# Reading an antibody interface with a DUF5067 protein, edit by edit

The target, a DUF5067 domain-containing protein from Aggregatibacter: MKYFNLFTSLVLSSFLALSSVNAAEPKAKTTQPVQQSTKTKNTQEAALSQFKKSVDIHFEERDIVVDEDNQAYVLVKYSVENKSNKSIKSLYWIAAYLYDQQMIYSQDVPLNFAQPMAPKAKITVNLRIPFNQIPEQYRTLFTHLQEPIQVYSVARNVTFADGQQINVAN

The starting antibody Fv: VH: EVQLVESGGGLVQPGGSLRLSCAASGFTIGRGAIHWVRQAPGKGLEWVASIGTFLGETSYADSVKGRFTISADTSKNTAYLQMNSLRAEDTAVYYCARFGGYSLRRDAPLTAYWGQGTLVTVSS VL: DIQMTQSPSSLSASVGDRVTITCRASQSIGSLLAWYQQKPGKAPKLLIYSASKLASGVPSRFSGSRSGTDFTLTISSLQPEDFATYYCQQYLSYPFTFGQGTKVEIK

Co-folded model of the target and the binder:
């Protein structure tokens, strides 16, 4: 098992549910006319589509791990795949945890790769959730490893080694 | 294989104190929660207090908050319920239990273990 | 606090009857509900966990189900050893509240 010690400031969680007001954009996206509400929705939908074509972030499992200091953590395993033909320099998503349609926890996941993640590469990302960061009312729930907690990966940003970015708003 | 054995019950006057013990075997107390549940004569089950999970955090029913203290001694694999300022309505059989538990193995089913109970009678 | 409203408080039934007992949570608890059987002078025994999962060693005539915040324990064909008091309990969050119990008596 491979551990990454990722500590991020967790203040906000938001779903990548693009609110929209109007109909979808026409097929030709290389030069897009500006339409206020429709353009914003279609641009956000296009960015999400490009992100998903480039990166696959898949929740695998959660576990409870006890370290050498007898400190226990919820360990959350993800598989991350670079589906693109470009190297990835950094990646950012929000891990949202839901139970019975309620958000019970969220975690910002900013990854900066010391060596860019090669095209078509697949890696395992292990995240730690200290119990004291879980709202007290949900701590017991996380110890029930057989109880399904729904995990959503809310795409935020991917930056390629060539400097291009895909930004997925709110 | 998992056993919980309560002891320390008895007759006590109102305002008195009593300490209940819950000796555990077949699992390590610090790896999961221990609960105290009581049942007054002819009445239903009432959750009283819990200690455990990995932070050693405690929780109490409002009816006992400030009067009862749950604790654990991991070296003896024993949980305790210190009951102070006892009242007649605290008269009950007190069970210790492990339920809704923690498991390090994903394939283990959830289990519940209860001790046999120990009677506490608060009477003049 | 999450209140568990259990009904009925008692029922009379004959051997072979289908028995249903219901429990309603005052707010969402997901599937984190257990059913217990208790006989006089004994500790409770776990029957059902996670609303519908059968505990080890429990006969298959016992089953549990969930619809939103409503939970049901069913005994498909009551046996003589099933005359007891039954409790539901939520275990999502403290206090881990119980229903008031349902006494199943011989008719």
């Amino acid at each position: 098992m491979k551990y990454f010690n990722l500590f991020t400031s967790l203040v906000l969680s938001s779903f990548l549910a693009l609110s929209s007001v109007n109909a979808a954009e026409p097929k030709a996206k290389t030069t897009q006319p500006v339409q206020q509400s429709t353009k914003t929705k279609n641009t956000q939908e296009a960015a999400l589509s490009q992100f998903k074509k480039s990166v696959d972030i898949h929740f695998e499992e959660r576990d409870i791990v006890v370290d050498e200091d007898n400190q226990a953590y919820v360990l959350v395993k993800y598989s991350v795949e670079n589906k693109s033909n470009k190297s990835i320099k950094s990646l950012y998503w929000i891990a949202a945890y839901l139970y019975d349609q309620q958000m019970i926890y969220s975690q910002d996941v900013p990854l900066n790769f010391a060596q860019p993640m090669a095209p078509k590469a697949k890696i395992t990302v292990n995240l730690r959730i200290p119990f004291n960061q879980i709202p007290e009312q949900y701590r017991t729930l996380f110890t029930h490893l057989q109880e399904p907690i729904q995990v959503y990966s809310v795409a935020r940003n991917v930056t390629f080694a060539d400097g291009q970015q895909i930004n997925v708003a709110n | 294989e998992v056993q919980l054995v309560e002891s320390g019950g008895g007759l006590v006057q109102p305002g008195g104190s009593l300490r209940l013990s819950c000796a555990a075997s077949g699992f390590t107390i610090g790896r999961g929660a221990i609960h105290w549940v009581r049942q007054a004569p002819g009445k239903g089950l009432e959750w009283v207090a819990s200690i455990g999970t990995f932070l050693g955090e405690t929780s109490y029913a409002d009816s006992v908050k400030g009067r009862f203290t749950i604790s654990a001694d991991t070296s003896k694999n024993t949980a305790y319920l210190q009951m102070n300022s006892l009242r007649a309505e605290d008269t009950a059989v007190y069970y210790c239990a492990r339920f809704g538990g923690y498991s390090l193995r994903r394939d283990a089913p959830l289990t519940a273990y209860w001790g046999q109970g120990t009677l506490v009678t608060v009477s003049s | 606090d999450i209140q568990m409203t259990q009904s009925p408080s008692s029922l009379s039934a004959s051997v072979g009857d289908r028995v249903t007992i219901t429990c309603r949570a005052s707010q969402s608890i997901g599937s984190l509900l257990a059913w217990y059987q208790q006989k006089p002078g004994k500790a409770p025994k776990l029957l059902i966990y996670s609303a519908s999962k059968l505990a080890s060693g429990v006969p298959s005539r016992f089953s549990g189900s969930r619809s939103g915040t409503d939970f049901t324990l069913t005994i498909s064909s009551l046996q003589p050893e099933d005359f007891a008091t039954y409790y539901c309990q939520q275990y999502l969050s403290y206090p881990f509240t119980f229903g008031q119990g349902t006494k199943v008596e011989i008719k």

Numbering runs sequentially along each chain, not by an antibody scheme. Binder residues carry the label VH or VL; unlabelled residues belong to the target.

The site combines strand residues around E61 to A72, a largely helical stretch from F131 to T143, the loop from H144 to P148, and a patch around Y99 and D100. At the start, CDR-H2 covers the hydrophobic I64, A72 and F131, CDR-H3 reaches E61 and Q146, and VL faces Y99, D100, L141, H144 and E147.

All structures and binding outcomes here are computed rather than measured. Each variant is compared with the parent sequence, the best design so far.

## 1. VH F54R and VH L55I

In CDR-H2, VH F54 rests against I64, A72 and F131, and VH L55 against F131 and N132. Should you prioritize this variant when choosing binders to make?

Prediction: No; modelled binding falls, and the edits are dropped. The variant cannot be placed reliably on the target. A charged arginine probably suits this hydrophobic patch poorly, though the isoleucine may contribute.

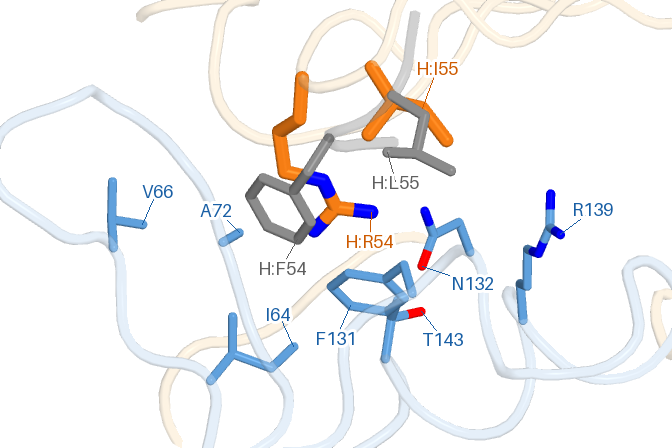
VH F54R and VH L55I overlaid on the parent pose near I64, A72 and F131, with old side chains gray, new ones orange and target residues blue. In every panel, a dashed line is a polar contact in that particular model; a bond that most other predictions lack is treated as absent in the text.

## 2. VL G30Q

VL G30, in CDR-L1, only grazes Y99 and D100. True or false: this variant and the parent sequence bind about equally?

Prediction: False; the variant is expected to bind far worse, so glycine stays. No dependable binding arrangement emerges. The loop may need glycine's small size or its unusual backbone freedom.

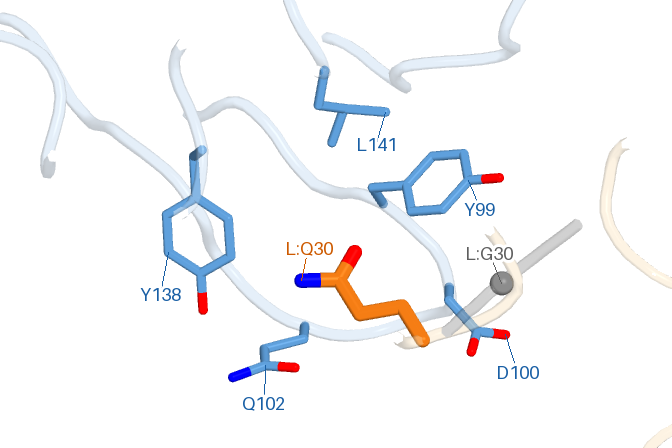
VL G30Q beside Y99, D100 and Q102.

## 3. VH F54L and VH G56N

VH F54 lies against I64, A72 and F131, while its CDR-H2 neighbor VH G56 has no consistent partner. Is binding diminished in this variant?

Prediction: No; computed binding is enhanced, and both edits carry forward. VH L54 keeps the A72 contact, and VH N56 hydrogen-bonds to Q71. Elsewhere, VH S103 gains backbone-to-backbone hydrogen bonds with T143 and L145, VH L55 trades N132 for T143, and VH R31 leaves V66. The new bonds may outweigh the lost packing, but neither edit can be credited alone.

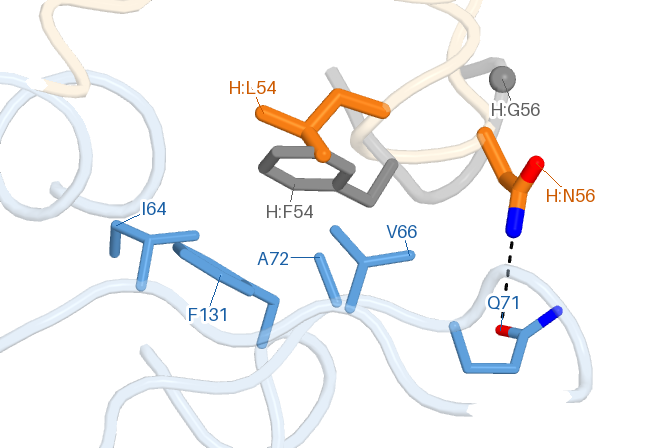
VH F54L and VH G56N near Q71, A72 and F131.

## 4. VL S50R

VL S50, in CDR-L2, hydrogen-bonds to E147. Does an arginine here deserve priority?

Prediction: Yes; predicted binding rises, and the edit is kept. VL R50 forms a salt bridge with E147, lies along Q146 and hydrogen-bonds to that residue's backbone. A long, positive side chain appears to suit this acidic spot, even though the VH S103 backbone bonds and one from VH R105 to Q146 disappear.

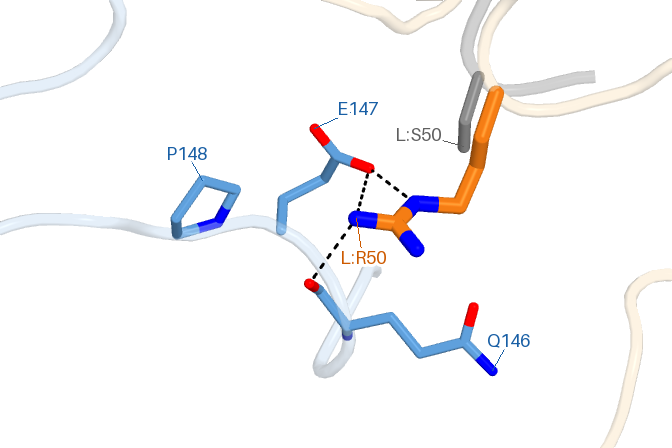
VL S50R beside Q146, E147 and P148.

## 5. VH L55Y and VL L92F

VH L55 touches F131 and T143. In CDR-L3, VL L92 meets Y99 and L141, and its backbone hydrogen-bonds to T140. True or false: two aromatic replacements leave binding about equal?

Prediction: False; the variant binds better in the model, and both edits join the parent sequence. VH Y55 contacts F131 and R139, while VL F92 nestles among Y99, Y138 and L141. VH L54 gains T143, and VL F96 replaces VL Y94 against T140. Broader packing by either ring could explain the gain.

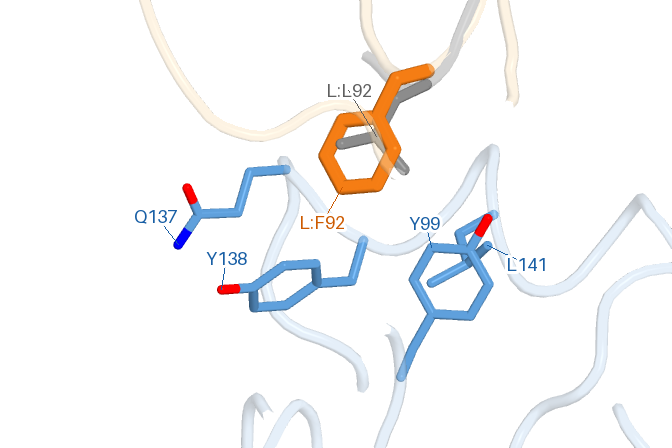
VL L92F among Y99, Y138 and L141.

## 6. VH Y102F and VL S31T

VH Y102, in CDR-H3, now leans on T143. The backbone of VL S31, in CDR-L1, hydrogen-bonds to Y99. Do these edits diminish binding?

Prediction: No; modelled binding is about the same, and the parent sequence stands. VH F102 touches I64 as well as T143, and VL T31 keeps the backbone bond while adding a hydrogen bond to E147. Extra contacts need not bring an advantage.

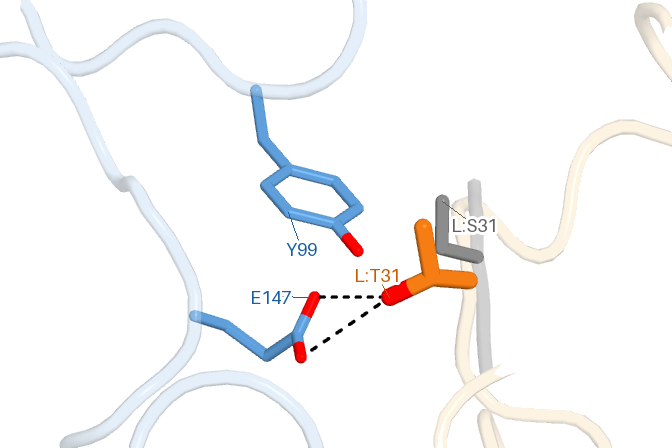
VL S31T with Y99 and E147.

## 7. VH A108S and VL S31T

VH A108, in CDR-H3, hydrogen-bonds through its backbone to Q146, as VL S31 does to Y99. Should you prioritize this pair?

Prediction: There is no particular reason to; expected binding is essentially unchanged, and neither edit is kept. Both backbone bonds survive, and VL T31 again reaches E147. Positions that bind through their backbone plausibly tolerate small side-chain changes.

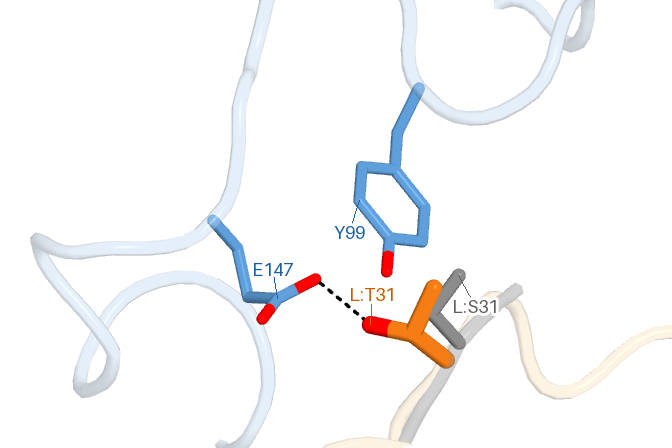
VL S31T in this variant, near Y99 and E147.

## 8. VH D107S and VL F92Y

VH D107, in CDR-H3, brushes Q146, while VL F92 sits against Y99, Y138 and L141. True or false: this variant binds about as well as the parent sequence?

Prediction: False; predicted binding is far worse, and the pair is discarded. With the complex uncertain, contacts cannot tell us why. Burying a tyrosine hydroxyl may be costly, or the aspartate may help shape CDR-H3.

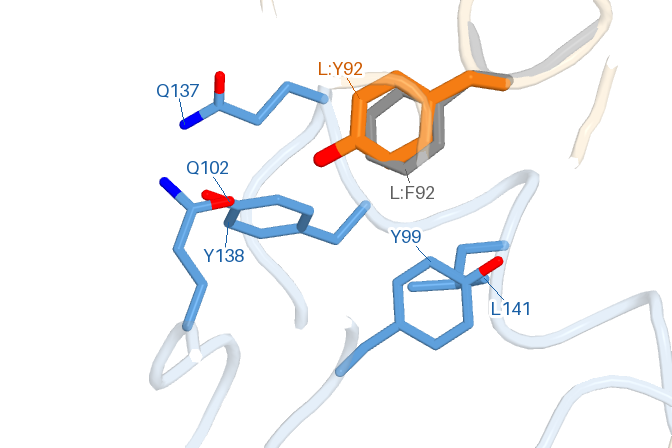
VL F92Y overlaid on the parent pose near Y99, Y138 and L141.

## 9. VH L104V and VL S28D

VH L104, in CDR-H3, lightly touches D63 and L145. VL S28, in CDR-L1, hydrogen-bonds to D100. Is binding diminished here?

Prediction: Yes; computed binding drops sharply, and neither edit stays. The variant finds no convincing placement. An aspartate facing D100 would invite repulsion, although the beta-branched valine could also disturb its loop.

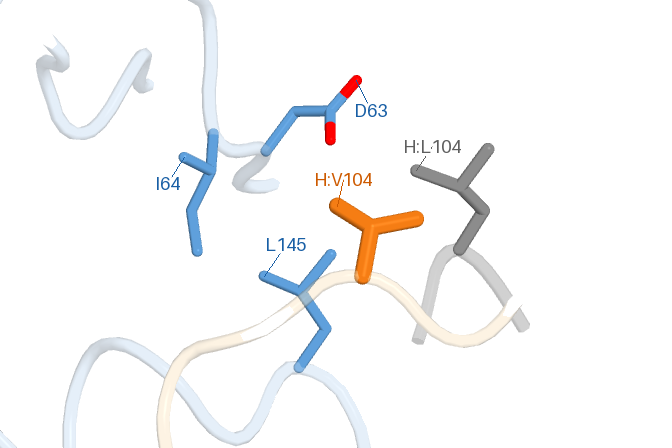
VH L104V overlaid on the parent pose near D63, I64 and L145.

## 10. VH R105Q and VL G30R

VH R105, in CDR-H3, now lacks a stable target contact, and VL G30 skims Y99 and D100. Is this variant worth prioritizing?

Prediction: No; modelled binding falls steeply, and the parent sequence stands. No trustworthy complex results, although arginine might seem a natural partner for D100. As in variant 2, losing the glycine is a likely cause, but the VH edit cannot be excluded.

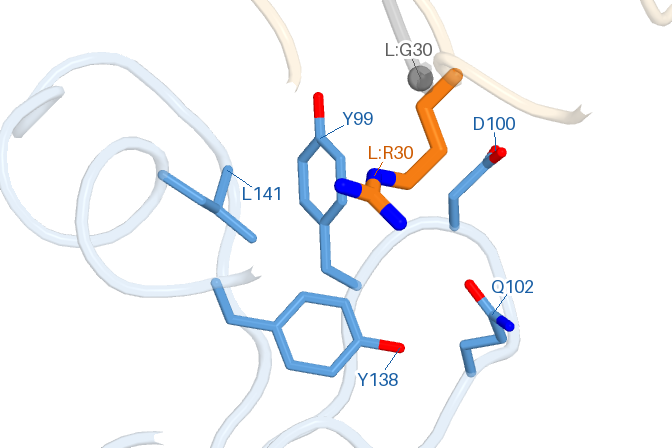
VL G30R overlaid on the parent pose near Y99, D100 and Q102.

## 11. VH L104E and VL S31D

VH L104 sits at the edge of D63 and L145, and VL S31 makes its backbone bond to Y99. True or false: binding stays about equal with two acidic replacements?

Prediction: False; the variant is predicted to bind far worse and is set aside. Its position on the target is unresolved. Repulsion is plausible for either edit, with D63 near VH 104 and E147 near VL 31.

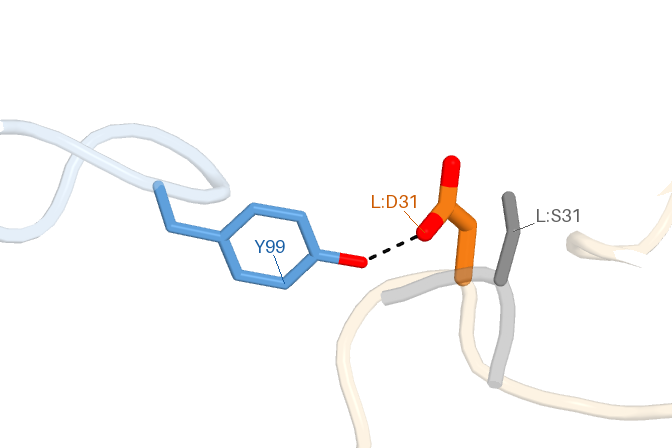
VL S31D beside Y99.

## 12. VH Y55L and VL R50S

VH Y55 contacts F131 and R139, while VL R50 engages Q146 and E147. Does restoring both starting residues diminish binding?

Prediction: Yes; expected binding is greatly diminished, so the pair is rejected. VH L55 retains only F131, and VL S50 only a hydrogen bond to E147. VH L54 also loses T143, and VL F92 loses Y99. Given variant 4, the missing arginine probably explains at least part of the drop.

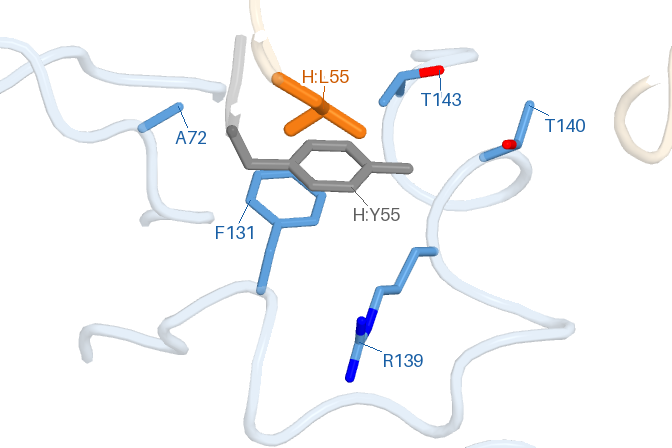
VH Y55L near F131, R139 and T143.

## 13. VL R50G and VL F96L

VL R50 holds Q146 and E147, and VL F96, in CDR-L3, presses against T140. Should this variant be a priority?

Prediction: No; computed binding is far weaker, and both edits are dropped. Neither new residue keeps a consistent hold on the target. Losing the salt bridge likely matters, and leucine may be too short to reach T140.

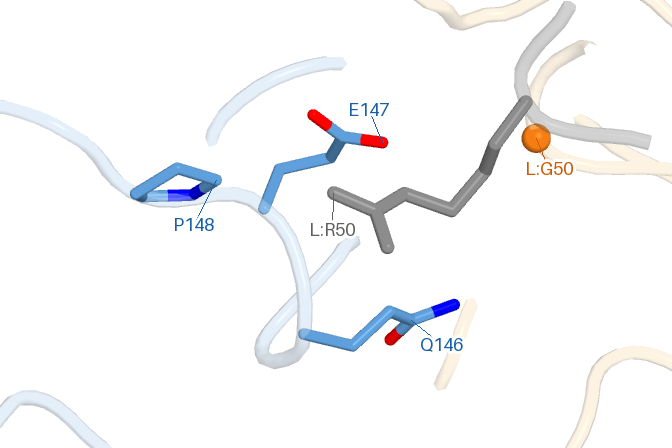
VL R50G beside Q146, E147 and P148.

## 14. VH Y102K

The ring of VH Y102 rests on T143. True or false: lysine serves about equally well?

Prediction: False; the variant binds worse in the model, so tyrosine stays. VH K102 makes no lasting target contact. Since phenylalanine is tolerated in variant 6, the ring seems more useful than its hydroxyl.

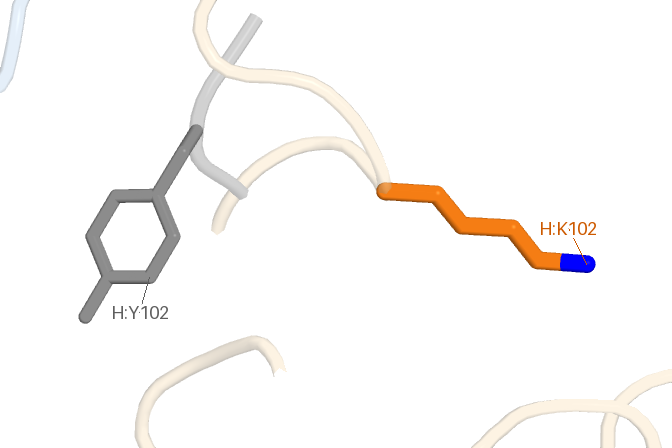
VH Y102K, with the parent binder overlaid on the variant's pose.

## 15. VH G52D and VH Y55L

In CDR-H2, VH G52 has no regular target partner, while VH Y55 meets F131 and R139. Is binding diminished in this variant?

Prediction: No; predicted binding is enhanced, and both edits are adopted. VH L55 touches F131 and T143, while VH D52 has no persistent contact, so the contacts do not readily explain the gain. Aspartate might influence the loop's shape, but its effect is not isolated. Unlike variant 12, this one retains VL R50.

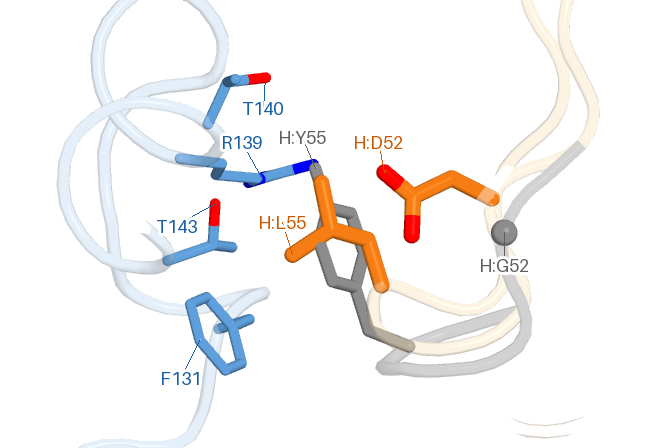
VH G52D and VH Y55L near F131, R139 and T143.

## 16. VL S28A and VL Y94L

VL S28 hydrogen-bonds to D100, and VL Y94, in CDR-L3, just reaches T140. Would you prioritize these edits?

Prediction: No; modelled binding falls, and the parent sequence is retained. VL A28 merely grazes D100 and Q102, VL L94 has no stable contact, and VH R31 loses a contact with V66 that the parent sequence has regained. Removing the serine hydroxyl is a plausible cause, though the lost tyrosine may matter too.

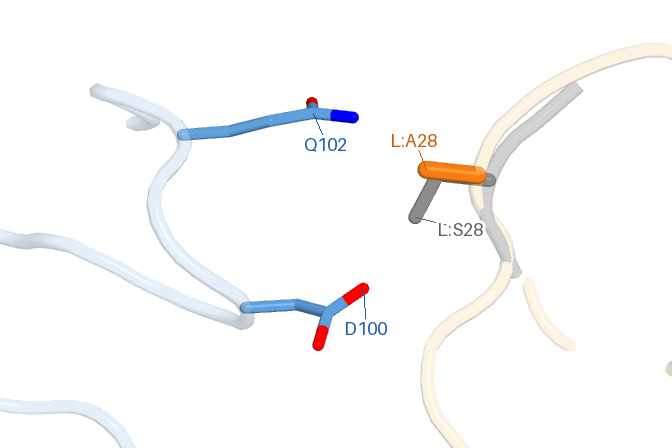
VL S28A beside D100 and Q102.

## 17. VL G30F

VL G30 makes only glancing contact with Y99 and D100. True or false: a phenylalanine here leaves binding about equal?

Prediction: False; expected binding is far worse, and glycine remains. The ring contacts Y99, D100, Q102 and Y138, but the hydrogen bonds from VL S28 to D100 and VL S31 to Y99 vanish, as does the VH R31 contact with V66. The added bulk probably pushes CDR-L1 out of position.

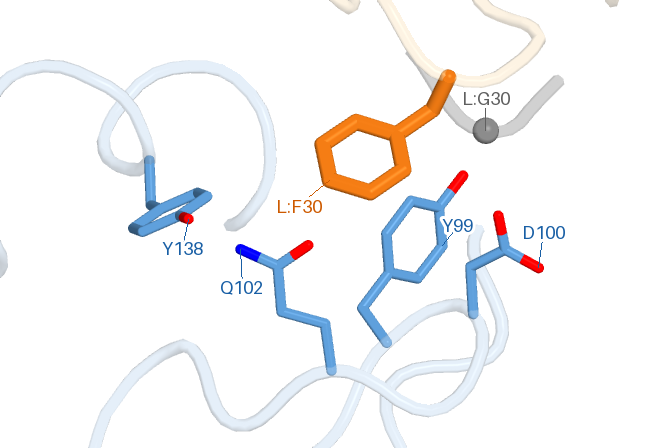
VL G30F among Y99, D100, Q102 and Y138.

## What this target wants

The best design overall is variant 15, predicted to bind far better than the start, with a confidently modelled interface. It carries VH G52D, VH F54L, VH G56N, VL S50R and VL L92F.

Its sequence: VH: EVQLVESGGGLVQPGGSLRLSCAASGFTIGRGAIHWVRQAPGKGLEWVASIDTLLNETSYADSVKGRFTISADTSKNTAYLQMNSLRAEDTAVYYCARFGGYSLRRDAPLTAYWGQGTLVTVSS VL: DIQMTQSPSSLSASVGDRVTITCRASQSIGSLLAWYQQKPGKAPKLLIYRASKLASGVPSRFSGSRSGTDFTLTISSLQPEDFATYYCQQYFSYPFTFGQGTKVEIK

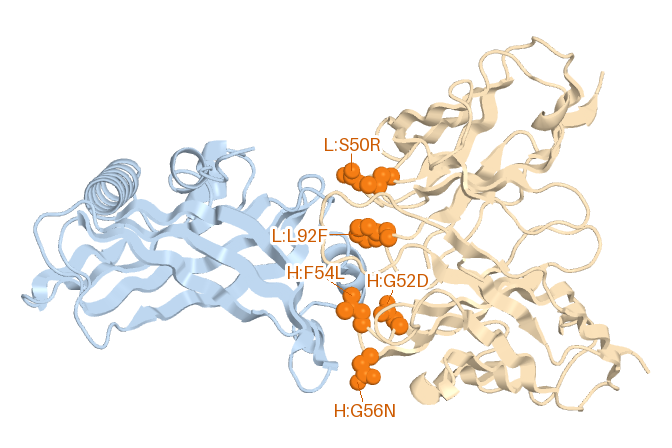
The final complex, with the target pale blue, the binder pale orange and side chains that differ from the start as orange spheres.

The predictions favor positive or hydrogen-bonding partners for the target's acidic residues. The clearest case is VL R50 at E147, whose benefit is seen in isolation. VH R106 pairs with E61, and VL R66 and VL S28 meet D100. In the opposite charge pairing, VH E57 meets R139.

They also favor hydrophobic packing: leucines at VH 54 and VH 55 over A72, F131 and T143, VH L104 against I64, VL F92 among Y99, Y138 and L141, and VL F96 on T140. VL L32 and VL Y91 cover H144, and VH 102 does better with a ring than with lysine. Small residues at VL 31 and VH 108 preserve backbone bonds to Y99 and Q146.

Above all, the predictions argue for keeping glycine at VL 30 and arginine at VL 50. Less directly, because the evidence comes from paired edits, they discourage acidic residues at VL 28, VL 31 and VH 104, arginine at VH 54, and tyrosine at VL 92.